# Side-chain replacements in an antibody Fv against a Campylobacter DUF1508 protein

The target, a DUF1508 domain-containing protein from Campylobacter: MAEFLIKDAKDGCKFDLLYDGHVLCTSEVYTSKAACKNGIESVAKNAALNKIEDQIAGGEKLNNPKFELYTDKADKVRFRLTASNGQIIAVSKDFEAKADALKVIELIVKQAAKAKIKEA

The starting Fv: VH: QVQLVQSGAEVKKPGASVKVSCKAFGYTFTYYAIHWVRQAPGQGLEWVGWINPYNGKTNYAQKFQGRVTMTRDTSISTAYMELSRLRSDDTAVYYCARTNTNLGALDIWGQGTMVTVSS VL: DIQMTQSPSSVSASVGDRVTIACRASESVIKYLNWYQQRPGKAPQLLIYAASRLLSGVPSRFSGSGSGTDFTLTINSLQPEDFATYYCQQSLAYPLTFGGGTKLEIK

Folding the sequences together gives this model.
């Protein structure tokens, strides 16, 4: 099942979105647990819009909020989710194939709004 | 008007190479991937690969890996597909098409270039 | 590779008929399924993208439905210009793959 897990980090806290024990995405470090909970609400809201900008093939830029699908410096596929102000609110691990990243985005879109929040 | 215009028909012998051009009009060329799709006479559609015109990155179907090279010249908004070591089963119409990068659909197609490989 | 299977391979119909064409993916393509029309001697033309979204300028008698592995193109009240070959295509994974096509012929 899907859950947000708030956990300690150096100089603050962060969260993961988990599905059946697998991390779908993770946040940046926040200064407080209250900020983490606000970030979780932002992820749930903005992921549900299901807006995906595919930067790998190139193309038309979309307005924030959105998922951005891109290649990193090591030429691996990644995604990130932005809020309406352009702040990155969640990031993925690397993937070998674009299709694998898109499958994870689909899970986030379906699951984030109904995921429960847990604290480690 | 948004369109893709391709070079003319080619007749080649087995073992030769062919280079097909695809010139873009009416939109920002570097913003959209160019795909190449072929269709043998009386047959269905087969994806060859794509090129990102902004950075030149390519992705080829495994079947064509090692025989196809896709390039572009951004100064004239033109993409190219070169297919080497031609054989008779490469006889097909070759289309270039622009992707809708947000949804992966091919929304603008060139008119096609017939490549005939015969001894 | 994701295999796309279309059925039927051909269909005969009359002007005014309703026709349904099926497309099945060998694994889920989510909503990344597109439909094309190809008239004889012409390049394919995009009709429907993201399974159900009609491209601007395409007549409303065309519609698409489905998600995951099973998709349908429906043409209501066939017109003479609709007699063509129709292809589905998945755009989730490389290589992009097309269905084998469905030829729609006048009865």
């Amino acid at each position: 099942m899907a859950e947000f897990l708030i956990k300690d980090a150096k100089d603050g806290c962060k969260f993961d979105l988990l599905y059946d024990g697998h991390v779908l995405c993770t946040s940046e470090v926040y200064t407080s647990k209250a900020a983490c909970k606000n970030g979780i609400e932002s992820v749930a809201k903005n992921a549900a819009l299901n807006k995906i900008e595919d930067q790998i093939a190139g193309g038309e830029k979309l307005n924030n909020p959105k998922f951005e699908l891109y290649t990193d410096k090591a030429d691996k596929v990644r995604f990130r989710l932005t809020a309406s102000n352009g702040q990155i609110i969640a990031v993925s691990k690397d993937f070998e194939a674009k299709a694998d990243a898109l499958k994870v985005i689909e899970l986030i879109v379906k699951q984030a709004a109904k995921a429960k929040i847990k604290e480690a | 008007q948004v369109q893709l215009v391709q070079s003319g028909a080619e007749v080649k012998k087995p073992g030769a190479s062919v280079k097909v051009s695809c010139k873009a009009f009416g939109y920002t060329f570097t913003y959209y991937a160019i795909h190449w799709v072929r269709q043998a006479p009386g047959q269905g559609l087969e994806w060859v690969g794509w090129i990102n015109p902004y950075n030149g990155k390519t992705n080829y179907a495994q079947k064509f890996q090692g025989r196809v090279t896709m390039t572009r010249d951004t100064s004239i908004s033109t993409a190219y597909m070169e297919l080497s070591r031609l054989r008779s089963d490469d006889t097909a119409v070759y289309y270039c098409a622009r992707t809708n990068t947000n949804l992966g659909a091919l929304d603008i197609w060139g008119q096609g270039t017939m490549v005939t490989v015969s001894s | 590779d994701i295999q796309m299977t279309q059925s039927p391979s051909s269909v005969s119909a009359s002007v005014g008929d309703r026709v349904t064409i099926a497309c099945r993916a060998s694994e889920s393509v989510i909503k990344y399924l597109n439909w094309y029309q190809q008239r004889p001697g012409k390049a394919p033309q995009l009709l429907i993208y993201a399974a159900s979204r009609l491209l601007s300028g395409v007549p409303s008698r065309f519609s698409g439905s489905g998600s995951g592995t099973d998709f349908t193109l429906t043409i209501n009240s066939l017109q003479p210009e609709d007699f063509a070959t129709y292809y589905c295509q998945q755009s989730l994974a490389y290589p992009l793959t097309f269905g084998g096509g469905t030829k729609l012929e006048i009865k």

The prefixes H: and L: mark the binder's heavy and light chains, and target residues carry no prefix. Numbering is sequential along each chain.

The heavy chain meets a target loop running from Q55 to E60 and reaches D75 on a strand. The light chain lies against a helical surface formed by K98, A99, L102, K103 and E106.

All structures and binding outcomes here are computer predictions, not measurements. Each trial modifies the best design so far, called the reference.

## Trial 1: N to R at position H:102, G to F at H:104

In CDR-H3, H:N102 only grazes I52, E53, D54 and L62, and H:G104 makes no lasting contact. The replacements make the predicted interaction far stronger, and both are carried forward.

H:R102 forms a salt bridge with E60 and rests against L62, while H:F104 packs against I52, D54 and L102. CDR-H1 also gains contacts with G59 and E60. Charge pairing and a ring covering a largely hydrophobic patch probably both help, though their shares are unknown.

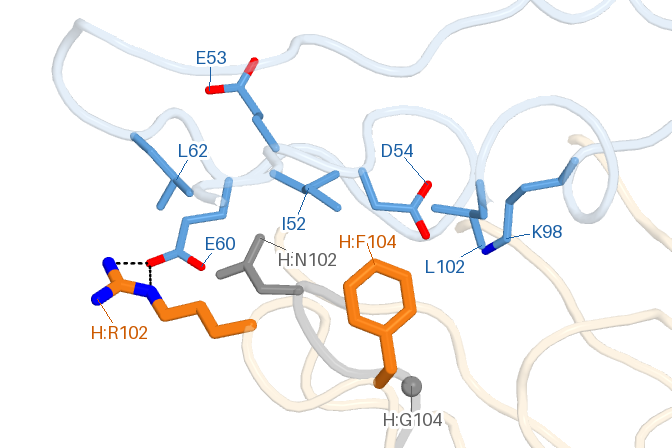
N to R at H:102 and G to F at H:104 near I52, E60 and L102, with old side chains gray, new ones orange and target residues blue. These views use one predicted model apiece and draw its polar contacts as dashes; some don't hold up in repeat predictions, and the text doesn't count them.

## Trial 2: Y to D at position H:31, Y to K at H:32, A to S at L:93

Both tyrosines lie against E60. H:Y32 also hydrogen-bonds to it, H:Y31 shares a backbone hydrogen bond with G59, and L:A93 brushes A99.

The replacements appear to impair modelled binding severely. No reliable pose emerges, but losing both rings beside E60 is a plausible cause.

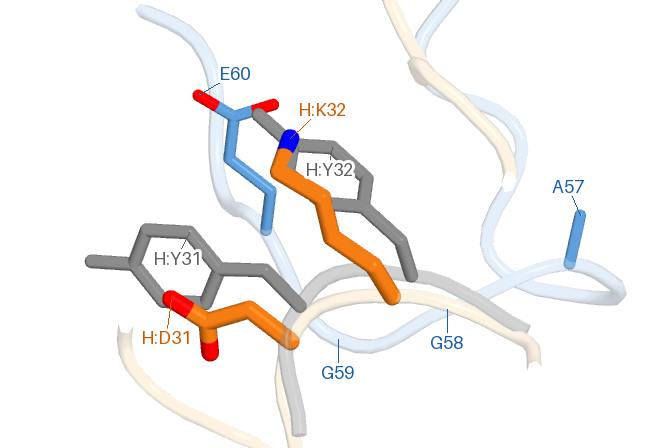
Y to D at H:31 and Y to K at H:32 near G59 and E60, overlaid on the reference pose.

## Trial 3: W to I at position H:50, R to N at H:102, L to I at L:92

H:W50 touches I56, H:R102 pairs with E60, and L:L92 sits against A99 and L102. In simulations, the variant binds far less favorably than the reference.

Its placement is uncertain. Asparagine cannot keep the salt bridge, and the branched isoleucines may fit their hydrophobic patches poorly.

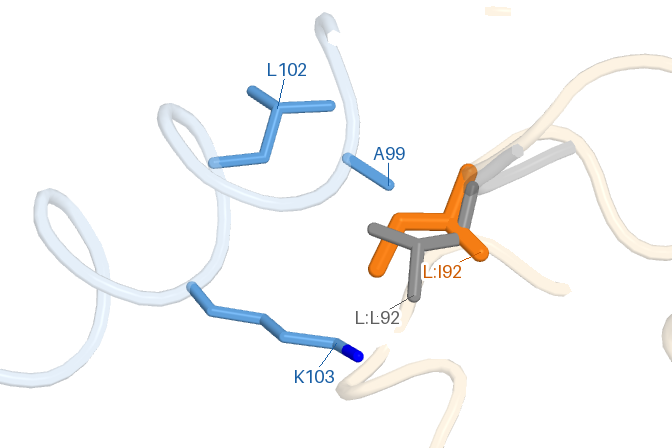
L to I at L:92, with A99, L102 and K103.

## Trial 4: Y to R at position H:31, Y to F at H:32, L to E at L:92

The tyrosines contact E60, and L:L92 covers a nonpolar part of the helix. With these replacements, predicted association deteriorates sharply.

The model settles on no clear arrangement. Phenylalanine lacks a hydroxyl to offer E60, and burying glutamate against A99 and L102 is probably costly.

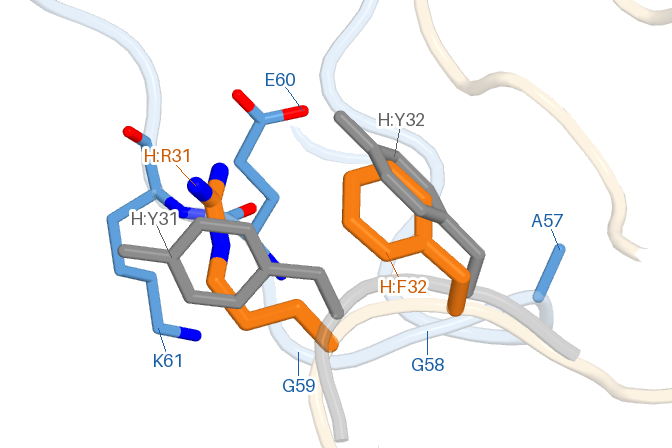
Y to R at H:31 and Y to F at H:32 near G59 and E60, overlaid on the reference pose.

## Trial 5: A to V at position L:93, Y to L at L:94

L:A93 skims A99, while L:Y94 leans on K98 and hydrogen-bonds to it. In the model, the pair renders the binder much less sticky.

The new contacts are unresolved. Leucine cannot form a side-chain hydrogen bond with K98, which may matter, although valine could also contribute.

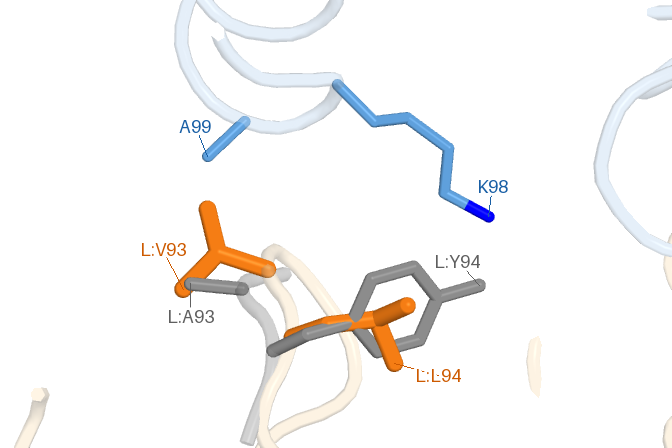
A to V at L:93 and Y to L at L:94 near K98 and A99, overlaid on the reference pose.

## Trial 6: K to R at position H:57, R to Y at H:102

H:K57 forms a salt bridge with D75 and a hydrogen bond with T71, and H:R102 engages E60 and L62. Relative to the reference, the computed interaction becomes far weaker.

H:R57 keeps the D75 bridge but not the T71 bond. H:Y102 still touches L62 but loses the E60 bridge, and backbone bonds from H:T30 to G59 and H:A33 to A57 disappear. The positive charge at H:102 may help hold the target loop in place.

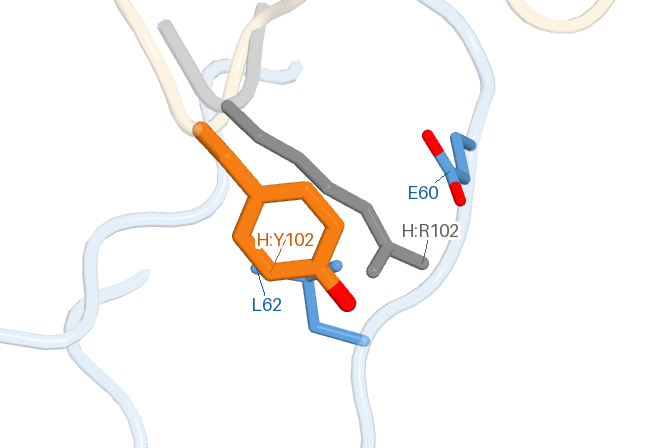
R to Y at H:102, with E60 and L62.

## Trial 7: I to L at position L:30, K to S at L:31, L to F at L:96

L:I30 rests on K103 and E106, while the other two residues have no stable target contact. The replacements appear to improve predicted binding, and all three enter the reference.

L:L30 touches the same pair, and L:S31 and L:F96 gain no steady partner, so the contacts do not explain the improvement.

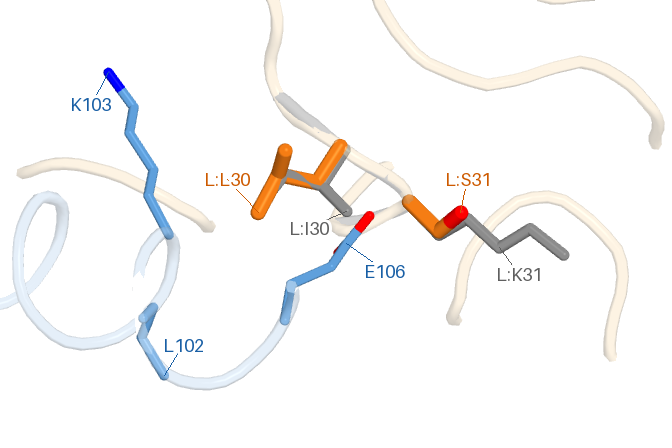
I to L at L:30 and K to S at L:31, with L102, K103 and E106.

## Trial 8: T to N at position H:28, Y to D at H:31, T to Y at H:101

H:T28 has no regular target partner, H:Y31 contacts G59 and E60, and H:T101 touches A57. The simulated variant binds much less favorably than the reference.

No dependable structure results. Aspartate may repel E60, and tyrosine may be too bulky beside A57.

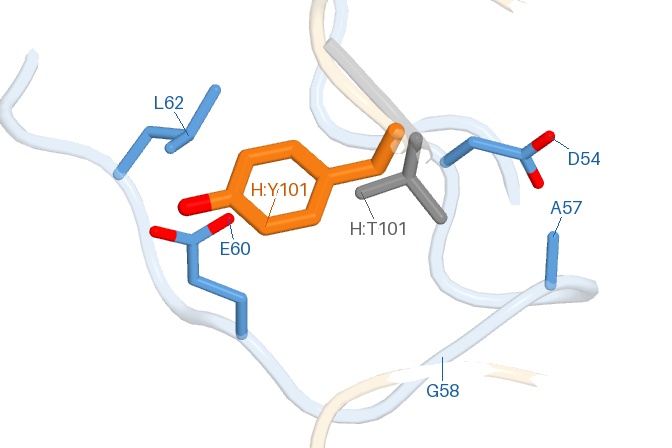
T to Y at H:101 near D54, A57 and E60, overlaid on the reference pose.

## Trial 9: Y to N at position H:31, A to D at H:33, F to V at H:104

H:Y31 lies against E60, H:A33 touches A57 and bonds to its backbone, and H:F104 covers I52, D54 and L102. Modelled association seems to deteriorate greatly.

The pose is unclear, but a charge against A57 is likely unfavorable, and valine probably cannot span the patch that the ring covers.

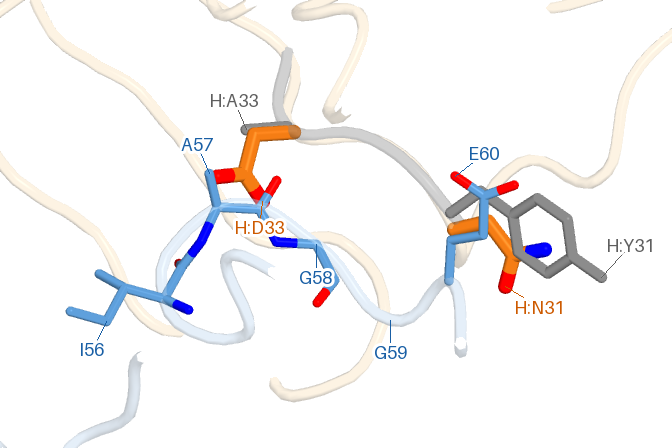
Y to N at H:31 and A to D at H:33 near A57 and E60, overlaid on the reference pose.

## Trial 10: N to T at position H:52, L to R at L:30

H:N52 hydrogen-bonds to the backbone of Q55 and I56 and touches G58. L:L30 lies on K103 and E106. The replacements are predicted to leave the binder far less sticky.

The complex cannot be placed with confidence. Threonine may fail to reproduce the amide's bonds, and arginine may be repelled by K103 despite the nearby E106.

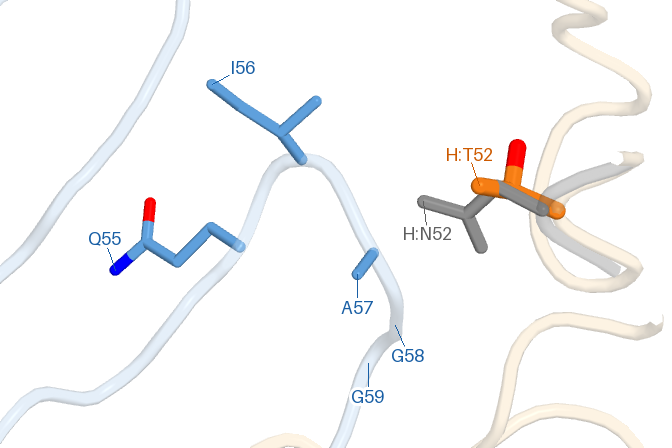
N to T at H:52 near Q55, I56 and G58, overlaid on the reference pose.

## Trial 11: Y to D at position H:31, Y to K at H:54, A to S at L:93

H:Y31 contacts G59 and E60, H:Y54 rests on G59, and L:A93 just reaches A99. The replacements make the predicted interaction much weaker.

H:D31 makes backbone hydrogen bonds with G59 and E60 but no longer packs against E60. H:K54 has no steady contact, L:S93 still grazes A99, and the backbone bonds of H:T30 and H:A33 vanish. Exchanging a ring for a negative charge beside E60 may unsettle CDR-H1.

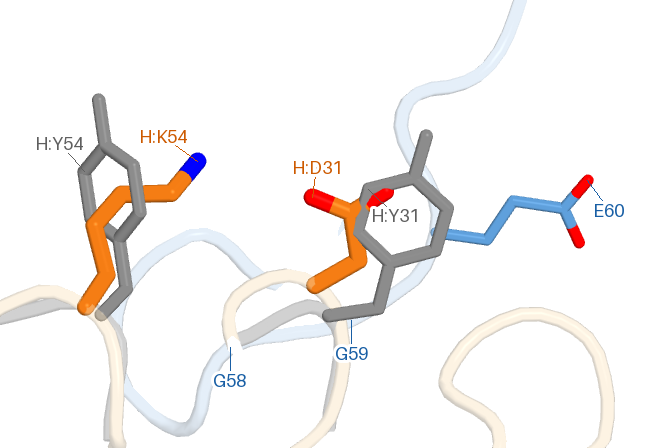
Y to D at H:31 and Y to K at H:54, with G58, G59 and E60.

## Trial 12: Y to K at position H:54, T to E at H:99, S to R at L:31

H:Y54 sits against G59, H:T99 brushes A57, and L:S31 has no lasting contact. This combination appears to improve computed binding and becomes the reference.

H:K54 keeps the G59 contact, L:R31 finds no steady partner, and H:T101 gains packing against D54. H:E99 lies near the like-charged D54, which is normally unfavorable, so the contacts explain the gain poorly. Since H:K54 also appears in trial 11, it is probably not the sole cause of that loss.

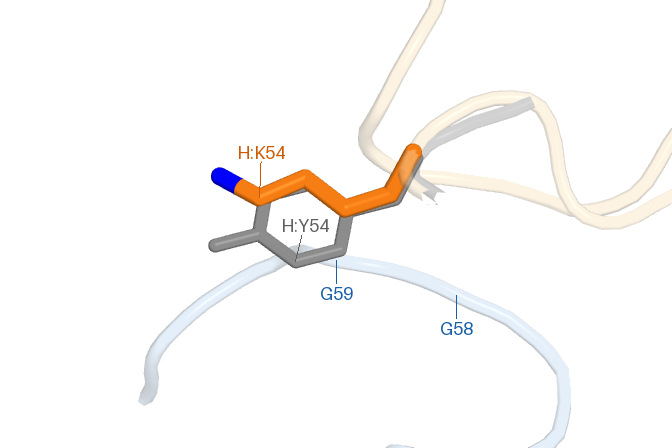
Y to K at H:54, with G58 and G59.

## Trial 13: Y to E at position H:32, K to Q at H:54, R to A at H:102

H:Y32 and H:R102 both hold E60, and H:K54 touches G59. In simulations, this variant binds far less favorably than the reference.

Its geometry is unresolved. E60 would lose two polar partners and face another carboxylate, a likely source of repulsion.

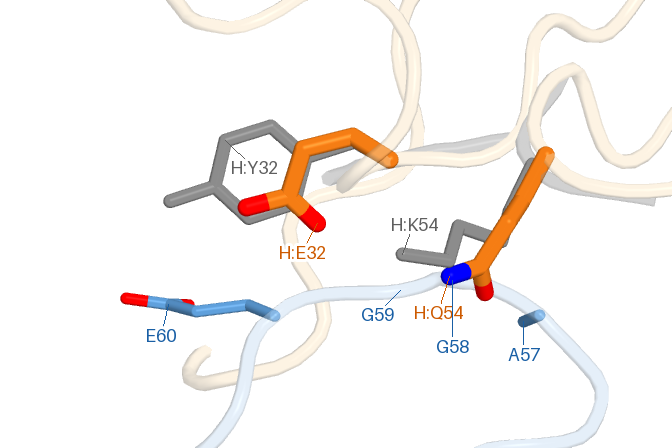
Y to E at H:32 and K to Q at H:54 near G59 and E60, overlaid on the reference pose.

## Trial 14: Y to L at position H:31, S to N at L:28, Y to D at L:32

H:Y31 packs against E60, L:S28 skims K103, and L:Y32 covers L102. With these replacements, predicted association falls off steeply.

No trustworthy pose is available. Aspartate is presumably a poor partner for the nonpolar L102, and leucine may not substitute for a flat ring beside E60.

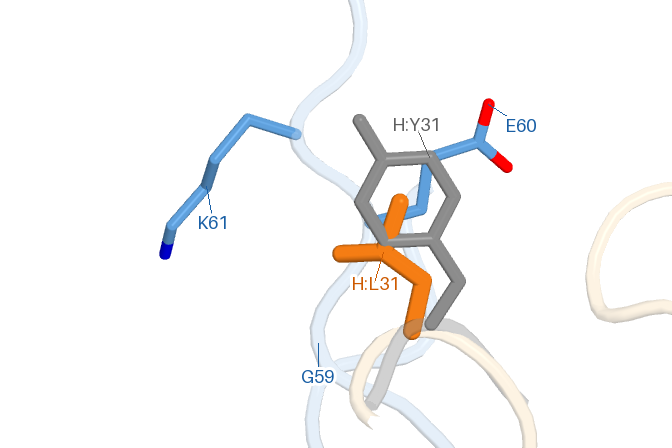
Y to L at H:31 near G59, E60 and K61, overlaid on the reference pose.

## Trial 15: Y to S at position H:32, A to W at H:33, K to L at H:54

H:Y32 hydrogen-bonds to E60, H:A33 bonds to the backbone of A57, and H:K54 lies on G59. The replacements render the modelled binder much less sticky.

H:S32 only grazes A57 and G58, and H:L54 loses steady contact. H:W33 packs against I56 and A57 and bonds to the I56 backbone, while H:E99 gains a salt bridge with K98. However, H:T30, H:W50 and H:N52 lose contacts with G59, I56 and Q55, respectively. The large indole may displace the loop, so that new contacts come at the expense of existing ones.

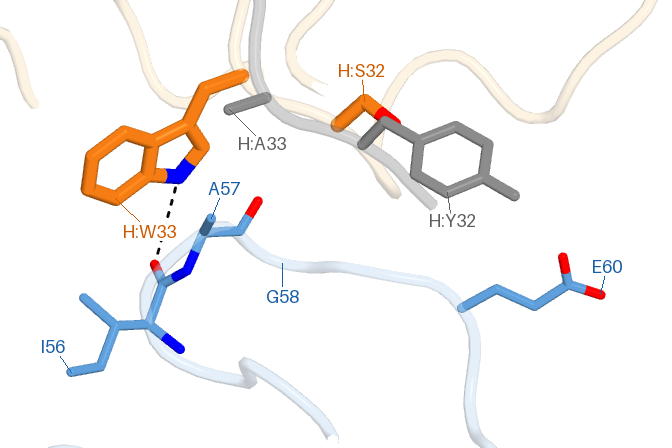
Y to S at H:32 and A to W at H:33, with I56, A57, G58 and E60.

## The resulting design and what the target wants

The best design is that of trial 12, which is predicted to bind far better than the start. It carries H:K54, H:E99, H:R102, H:F104, L:L30, L:R31 and L:F96.

Its sequence: VH: QVQLVQSGAEVKKPGASVKVSCKAFGYTFTYYAIHWVRQAPGQGLEWVGWINPKNGKTNYAQKFQGRVTMTRDTSISTAYMELSRLRSDDTAVYYCARENTRLFALDIWGQGTMVTVSS VL: DIQMTQSPSSVSASVGDRVTIACRASESVLRYLNWYQQRPGKAPQLLIYAASRLLSGVPSRFSGSGSGTDFTLTINSLQPEDFATYYCQQSLAYPFTFGGGTKLEIK

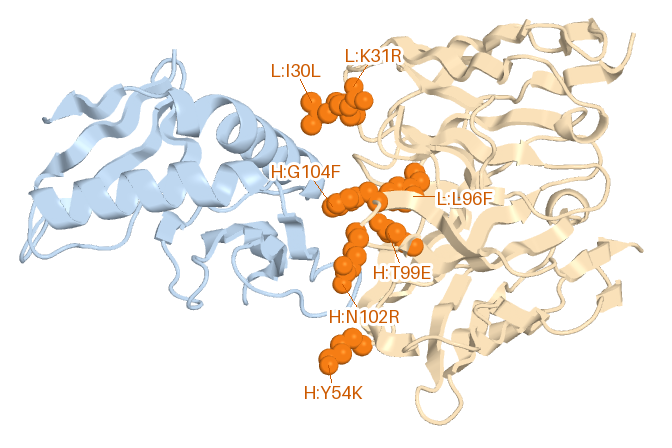
The whole final complex, with the target pale blue, the binder pale orange and side chains that differ from the start as orange spheres.

Every trial combines replacements, so preferences at single positions are inferences. Around E60, the predictions favor arginine at H:102 and tyrosines at H:31 and H:32. They also favor a large hydrophobic ring at H:104, spanning I52 and L102. Along the target loop, they favor small residues at H:33 and H:101, tryptophan at H:50 and a backbone-bonding amide at H:52, with H:K57 reaching out to D75.

On the helix, the favored set is leucine at L:30 and L:92, tyrosine at L:32 against L102, and tyrosine at L:94 bonding to K98. The predictions disfavor acidic residues beside E60 or L102, removal of the E60 salt bridge, and added bulk beside A57.